# Supplementary Note: Sequential Substitutions in a Nanobody Against Beta-Phosphoglucomutase

The target was beta-phosphoglucomutase from Chlamydiia, and the binder was a nanobody.

Target sequence: MNFLQCDAIFFDFDGLLVNTEHLHFEAYRQMMLQNDASFPWDFPTFASVAHKSSTGLRKMITAHAPKLVEQKGWDTLYNEKKACYQALLKQGCLELMSGAEEILNRVKESKIPHCVVTNSTKEQVELIQEHLPILKQIPLWVTREDYDNPKPAPDGYLKAIELLKASGKMVGFEDALRGIRSLQGAKIDPILICSPDHPQMEEVSHEDFPHFSSFHQMLNSHFL

Starting nanobody: QVQLVESGGGLVRPGGSLRLSCAASGSISSFYLMGWYRQAPGKQRELVARINNRGNTDYADSVKGRFTISRDNAKNAVYLQMNSLKPEDTAVYYCNALDVWDEVEEYWGQGTQVTVSS

The two are predicted to dock like this:
Amino acid sequence: MNFLQCDAIFFDFDGLLVNTEHLHFEAYRQMMLQNDASFPWDFPTFASVAHKSSTGLRKMITAHAPKLVEQKGWDTLYNEKKACYQALLKQGCLELMSGAEEILNRVKESKIPHCVVTNSTKEQVELIQEHLPILKQIPLWVTREDYDNPKPAPDGYLKAIELLKASGKMVGFEDALRGIRSLQGAKIDPILICSPDHPQMEEVSHEDFPHFSSFHQMLNSHFL
Amino acid sequence: QVQLVESGGGLVRPGGSLRLSCAASGSISSFYLMGWYRQAPGKQRELVARINNRGNTDYADSVKGRFTISRDNAKNAVYLQMNSLKPEDTAVYYCNALDVWDEVEEYWGQGTQVTVSS
């Protein structure tokens, strides 16, 4: 499939265009270390737990450090994690994912309607855009406030289709299977961009949609 | 300041034909999507036909096979050939255009009356 020959392109945000998944990982690690608790998980293990369940990280941390969670409470620890995340943003740890800048420039140069659809809030998106100005080139952002049900429901992508008045051949990029399901529910042809180390890749081997380890890998492939 | 200017409306007998034209004026980039909507008295505005920058079209079921949309990207113009006109096609026809390149912006014309009557 040549994505530059489609009629509209839809992008996920977190973990696809920007390294925010890694920043969340580091924020949890810093929060645990600040409380004198070890953080024995690597990024692939963290990501696997985070992608499977909204409560999975809480359960994993509680099992590892039950006295800490009992003494401080999860809400307090989560707020400390949020503070660590904000500090990482201010320190300039935010980066574009591999090949993201080139893909965005090629889509703009090819005059293809495109947008971002994200579970992140408008406030979160605006903060990141201040640190990565190329993101301001994207003409439409569908943020969490713009639709009812978050991914894996198709609501955000359906809203984006409505706003772009898109039709014909539509392609979407996601980093997670829940986002792929959201694209499929909106009848957008999905492409997964995900590290080969990510545990979800075991499930992907049984699927018939294209997948690549990065935008750079996709750009260097015969897929284009 | 972008303005869409319609022309080609008028009175025609059932079974007749009309060709609507719409051209953009002002300082503009090319539009992604151009099209025609119509509004009959007492009814809501409805899509008639639209065409994107690559020539892909979408038609209301009520006009398929009778109406043909086309565009001229160099002129930022859109056309609607209306054949086999029926009294139920009587409406004000509005030109519409969508720009999506730097930001999403939608434009409407002032409308042109089409009347199909014996």

All structures and binding changes described here were computed by a model; none was measured in an experiment.

## 1. L33V + D99F

The first candidate combined two substitutions in the starting design, which served as the first incumbent: L33V in CDR1 and D99F in CDR3. It is expected to be a weaker binder, so the starting design was kept. Residues are numbered sequentially along each chain. In the incumbent, the binder's L33 packed against target K165, while D99 had no steady contact with the target. The candidate's interface could not be modelled with confidence. Exchanging a small acid for a bulky aromatic at 99 may have disturbed CDR3, but the pair does not show which substitution was responsible.

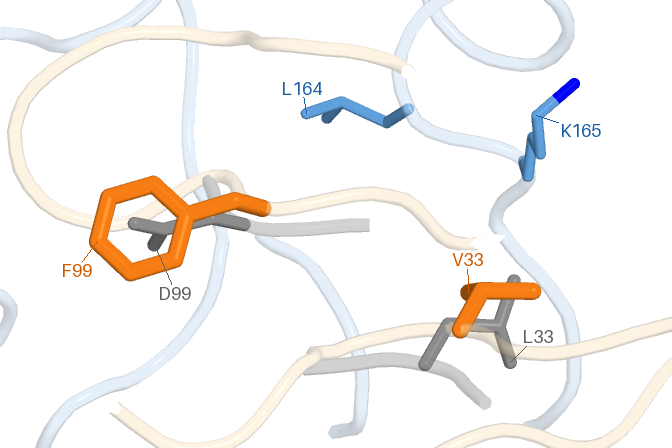
Close-up of L33V and D99F near target residues L164 and K165, with the old side chains in gray, the new ones in orange and the target in blue. The close-ups each come from a single predicted structure, whose polar contacts are dashed; a bond that most other predictions lack is treated as absent in the text.

## 2. V104L

This candidate carried V104L, in CDR3. The predicted effect is negative, and the incumbent stayed in place. V104 had rested against L140, a strand residue of the target. No reliable placement was obtained for L104. Both side chains are hydrophobic, so the larger size of leucine is the likelier problem, perhaps because there was little spare room beside L140.

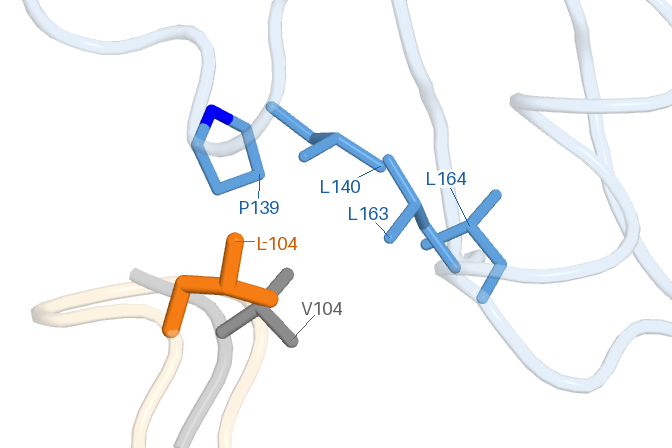
Close-up of V104L near target residues P139, L140, L163 and L164.

## 3. S30Y + L98K

Here S30Y in CDR1 was joined with L98K in CDR3. The candidate is predicted to bind less strongly than the incumbent and was not carried forward. S30 had made only slight contact with target K111, whereas L98 had packed against L164 and K165. Neither new side chain could be placed confidently. A plausible reason is that L98K put a positive charge where a greasy side chain had sat, next to the target's own K165. The contribution of S30Y remains unresolved.

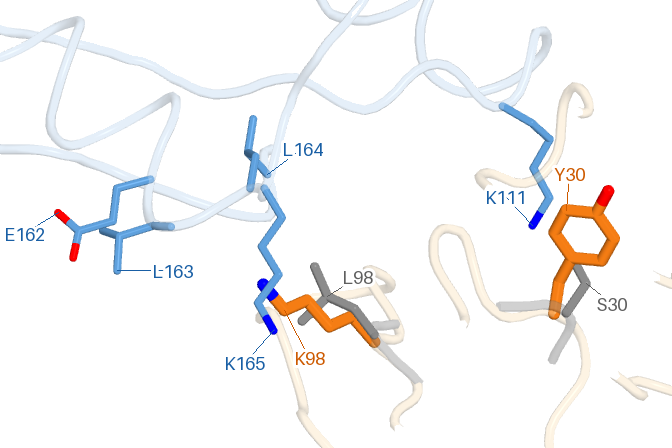
Close-up of L98K and S30Y, laid onto the earlier design's pose, near target residues K111, E162, L163, L164 and K165.

## 4. S30D

The single substitution S30D, in CDR1, was placed on the starting design. It is predicted to strengthen binding, and the candidate became the new incumbent. S30 had only grazed K111; D30 formed a salt bridge with it. The binder's R54, in CDR2, also gained a hydrogen bond to the backbone of target S110. The simplest inference is that a negative charge at position 30 suited the positive charge of K111.

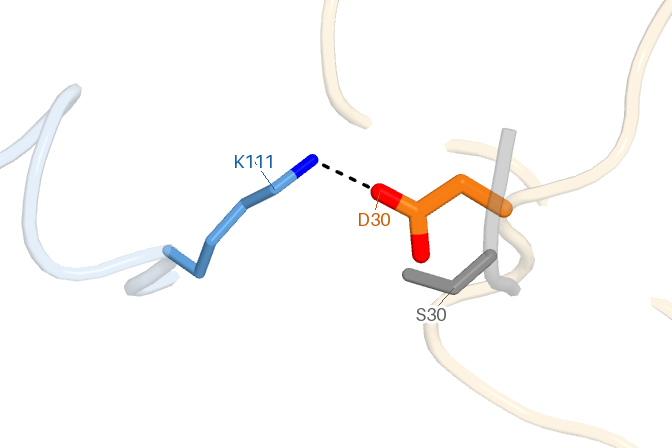
Close-up of S30D near target residue K111.

## 5. N56Y

N56Y, in CDR2, was introduced into the S30D incumbent. This candidate is expected to be a weaker binder, and the incumbent was retained. N56 had lightly touched target D7, while Y56 packed against S167 and G168. N53 gained a hydrogen bond to the backbone of K111, but N96 lost its hydrogen bond to K165. That lost bond may have contributed to the decline, although the contacts, with gains on one side and a loss on the other, do not settle the matter.

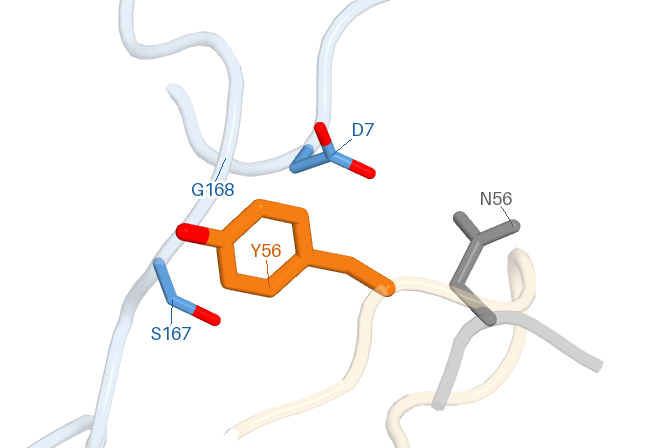
Close-up of N56Y near target residues D7, S167 and G168.

## 6. V100I

The next candidate changed V100 in CDR3 to isoleucine. Binding is predicted to weaken greatly relative to the incumbent, which was therefore unchanged. V100 had packed against target P113 and L164; the model gave no dependable position for I100. Isoleucine is just as hydrophobic in character but slightly larger, so a tight fit at this point is a reasonable inference.

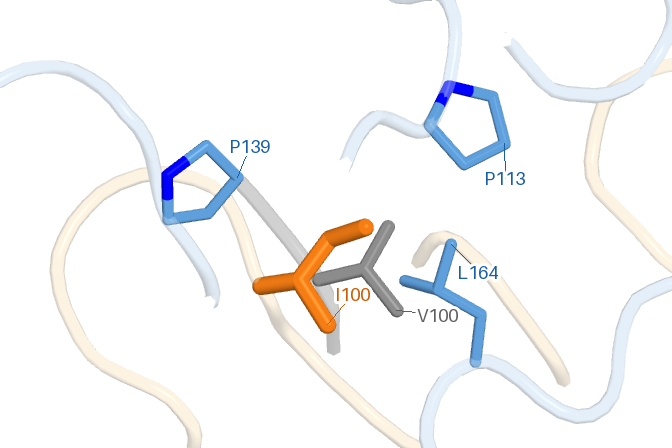
Close-up of V100I near target residues P113, P139 and L164.

## 7. N53G

N53G, in CDR2, removed a polar side chain from the incumbent. The predicted effect is strongly negative, and the candidate was set aside. N53 had made only minor contact with K111, and the interface around G53 was not predicted confidently. So slight a contact does not account for so large a loss. Glycine's greater backbone flexibility may have unsettled the loop, but this was not shown directly.

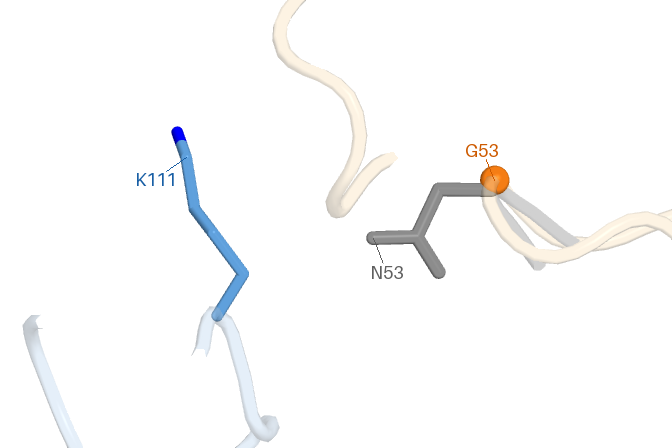
Close-up of N53G, laid onto the earlier design's pose, near target residue K111.

## 8. R50T + E106Y

Two substitutions were paired: R50T in CDR2 and E106Y in CDR3. The candidate is expected to be a far weaker binder than the incumbent, which remained in use. R50 had lightly touched target K165 and S167, and E106 had formed a salt bridge with K165. Neither replacement was positioned with confidence. Tyrosine lacks the negative charge needed for that salt bridge, which probably mattered, though R50T was never separated from it.

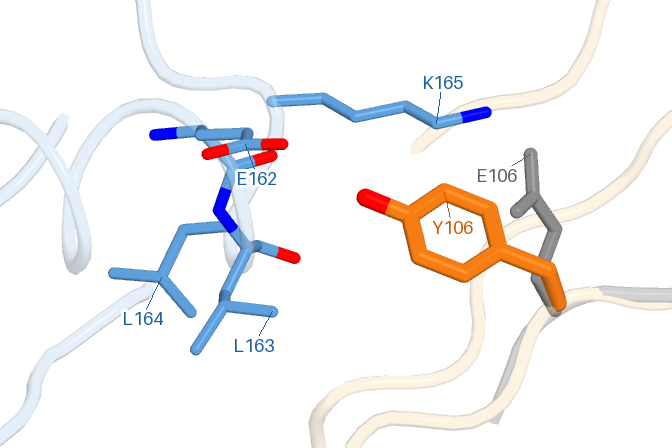
Close-up of E106Y, laid onto the earlier design's pose, near target residues E162, L163, L164 and K165.

## 9. D30K + N52Y

This candidate joined D30K in CDR1 with N52Y in CDR2. It is predicted to bind much more weakly, and the incumbent kept D30 and N52. D30 had been in a salt bridge with K111, while N52 had brushed against D7. The new contacts could not be assigned reliably. Lysine at 30 would have faced another lysine, so repulsion between like charges is a likely factor; the part played by N52Y is unknown.

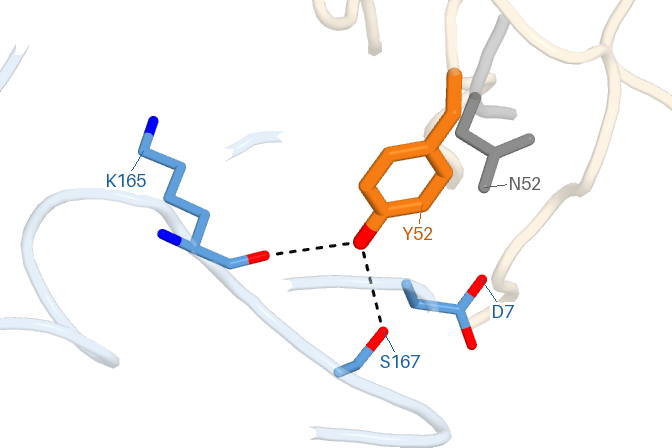
Close-up of N52Y near target residues D7, K165 and S167.

## 10. D58K + E103R

D58K in CDR2 and E103R in CDR3 each replaced an acid with a base. Together they are predicted to weaken binding severely, and the incumbent was left as it was. D58 had no steady contact with the target, and E103 only skimmed P139. With no trustworthy pose for either new residue, the contacts do not explain the size of the loss, nor can it be assigned to one substitution.

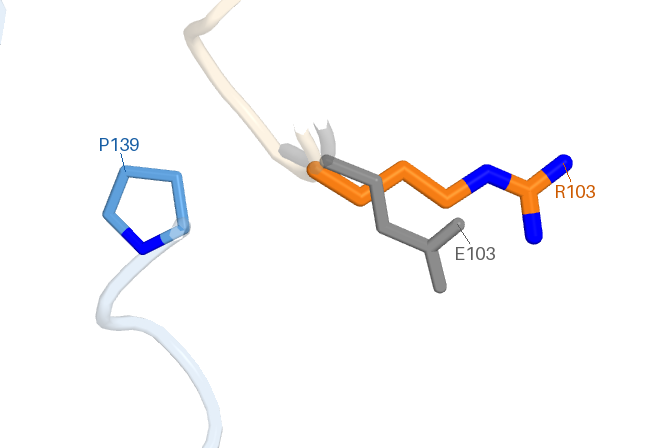
Close-up of E103R near target residue P139.

## 11. E103S

E103S, in CDR3, was tried alone on the incumbent. The candidate is expected to be a stronger binder, and it became the incumbent, now carrying S30D and E103S. The contact itself hardly changed: E103 had touched P139 slightly, and S103 did the same. The listed contacts therefore offer no explanation for the gain. They show only that the small, uncharged serine was tolerated beside this proline.

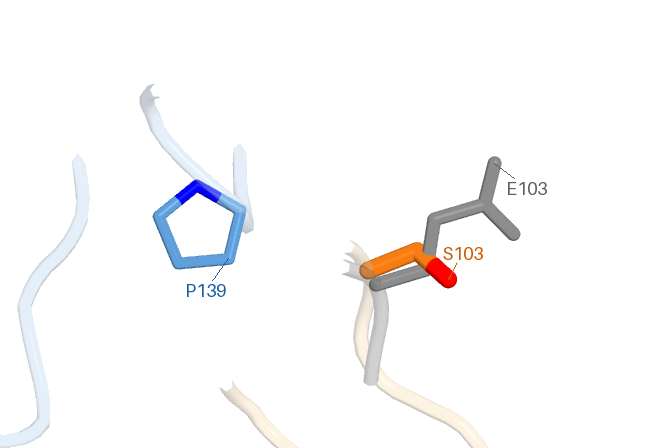
Close-up of E103S near target residue P139.

## 12. L33V

L33V, in CDR1, was tested by itself on the S30D + E103S background. It is predicted to strengthen binding, and V33 was carried forward. Both L33 and V33 packed against K165. Elsewhere, R54 gained a salt bridge with D7, and L98 gained packing against L164. The smaller valine may have let neighboring residues settle closer to the target. The earlier loss with L33V + D99F arose on a different background, so it suggests, without proving, that D99F was the harmful partner.

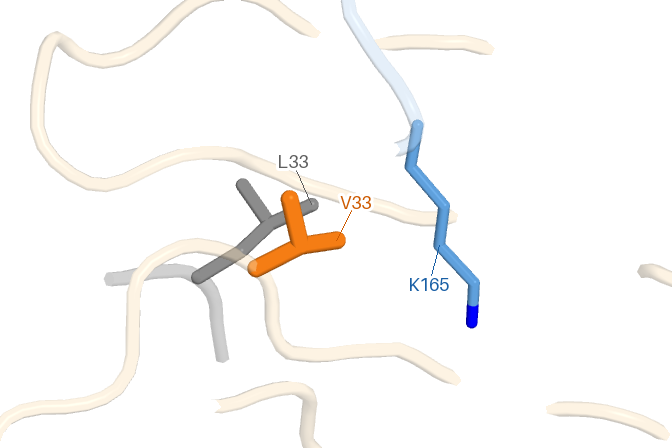
Close-up of L33V near target residue K165.

## 13. Y32S + N56Y

This candidate paired Y32S in CDR1 with N56Y in CDR2. The predicted effect is positive, and both substitutions entered the incumbent. Y32 had packed against P113, which S32 only touched. N56 had lightly contacted D7 and S167, whereas Y56 packed against S167 and G168. D30 now also packed against K111, N52 hydrogen-bonded to D7, and D58 hydrogen-bonded to S167. In exchange, V33 lost its packing on K165 and N96 its hydrogen bond there. The broader contacts near S167 and D7 may have outweighed these losses. N56Y alone had fared worse on an earlier background, so the gain belongs to the combination.

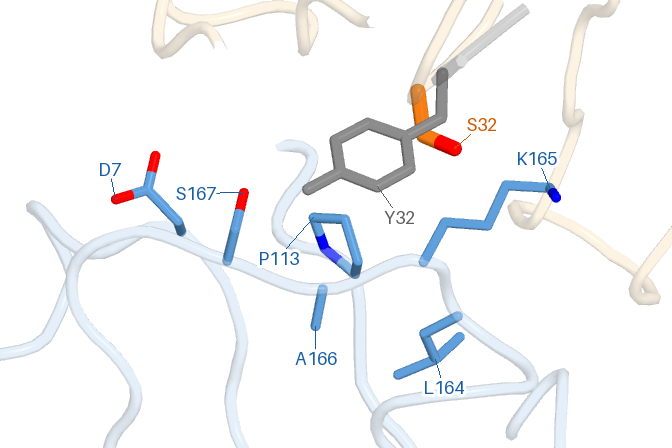
Close-up of Y32S near target residues D7, P113, L164, K165, A166 and S167.

## 14. Y56H

Y56H, in CDR2, exchanged one aromatic ring for another. The candidate is predicted to bind about as well as the incumbent, which was retained with Y56. Both side chains packed against S167 and G168, and H56 added a hydrogen bond to the backbone of G168. Because histidine is also flat and aromatic, it could plausibly preserve the packing; the added bond brought no clear predicted benefit.

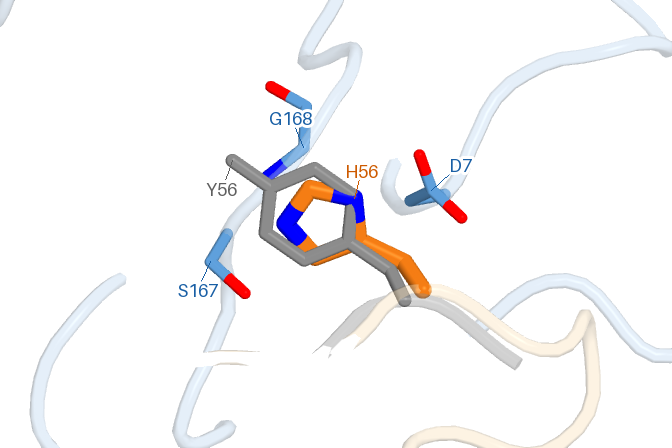
Close-up of Y56H near target residues D7, S167 and G168.

## 15. L98W

In CDR3, L98W replaced a medium-sized hydrophobic residue with a much larger one. The candidate is expected to be a far weaker binder, and L98 was kept. The incumbent's leucine had packed against L164 and K165, but W98 received no confident placement. Tryptophan was probably too bulky for the space leucine had occupied.

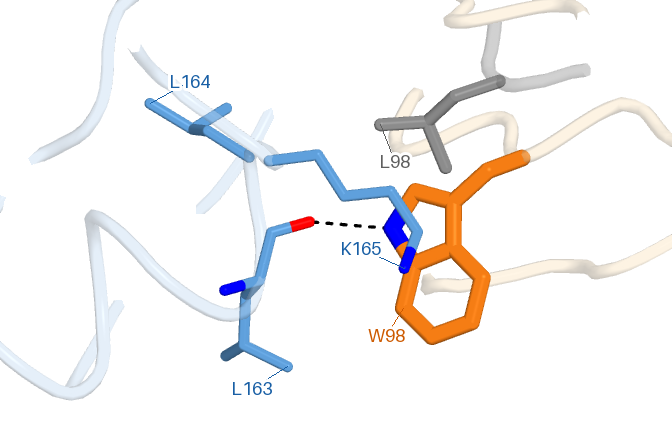
Close-up of L98W near target residues L163, L164 and K165.

## 16. L98V

L98V made the same CDR3 side chain smaller. Binding is predicted to weaken, so the incumbent again kept L98. V98 still packed against K165 but no longer reached L164, and D30 lost its packing against K111. Valine's shorter side chain is a likely reason for the lost contact with L164.

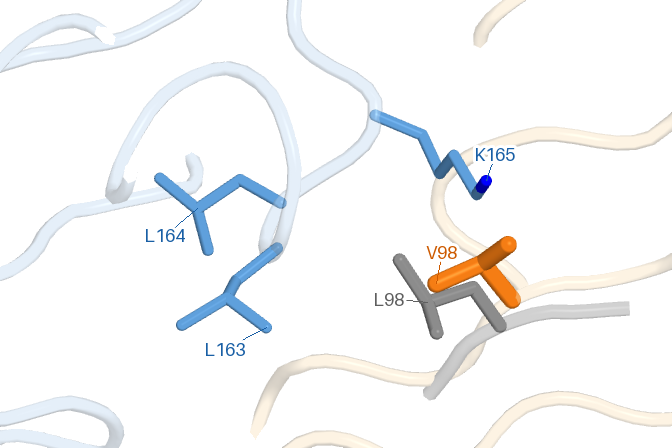
Close-up of L98V near target residues L163, L164 and K165.

## The overall best design

The best design was the incumbent from the Y32S + N56Y trial. It carried S30D, Y32S, L33V, N56Y and E103S, and it is predicted to bind far more strongly than the starting nanobody.

Final nanobody: QVQLVESGGGLVRPGGSLRLSCAASGSISDFSVMGWYRQAPGKQRELVARINNRGYTDYADSVKGRFTISRDNAKNAVYLQMNSLKPEDTAVYYCNALDVWDSVEEYWGQGTQVTVSS

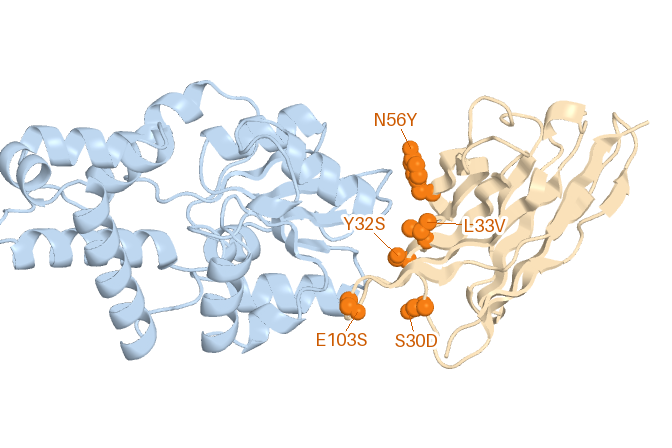
The whole final complex, with the target in pale blue, the binder in pale orange and the side chains that differ from the start as orange spheres.

## What this target wants from a binder

The predictions favor a binder that matches the target's two exposed lysines with acids. D30 paired with K111 and E106 with K165. Lysine at 30 and tyrosine at 106 both appeared in much weaker candidates, though each came with a second substitution.

Between these charges, the predictions favor a closely fitted hydrophobic CDR3. Leucine suited position 98, against L164 and K165: valine and tryptophan were each worse alone, and lysine was worse alongside S30Y. Valine was preferred at 100, against P113 and L164, and at 104, against L140; one slightly larger hydrophobic residue was tried at each and did worse. W101 packed against K111, I112 and P113 in the final model, but was never varied.

In CDR2, an aromatic residue at 56 could cover S167 and G168, with tyrosine and histidine predicted to be nearly equal. Its benefit appeared only together with Y32S on the later background. Nearby, R54 and N52 engaged D7, and D58 engaged S167, so polar or charged side chains appear suitable there. R54 was not tested, and N52 and D58 were changed only in pairs.

Small residues were acceptable at 32, 33 and 103, although the benefit at 103 remains unexplained and Y32S was not isolated. The predictions advise against glycine at 53, added bulk in the CDR3 core, and positive charge facing K111 or K165.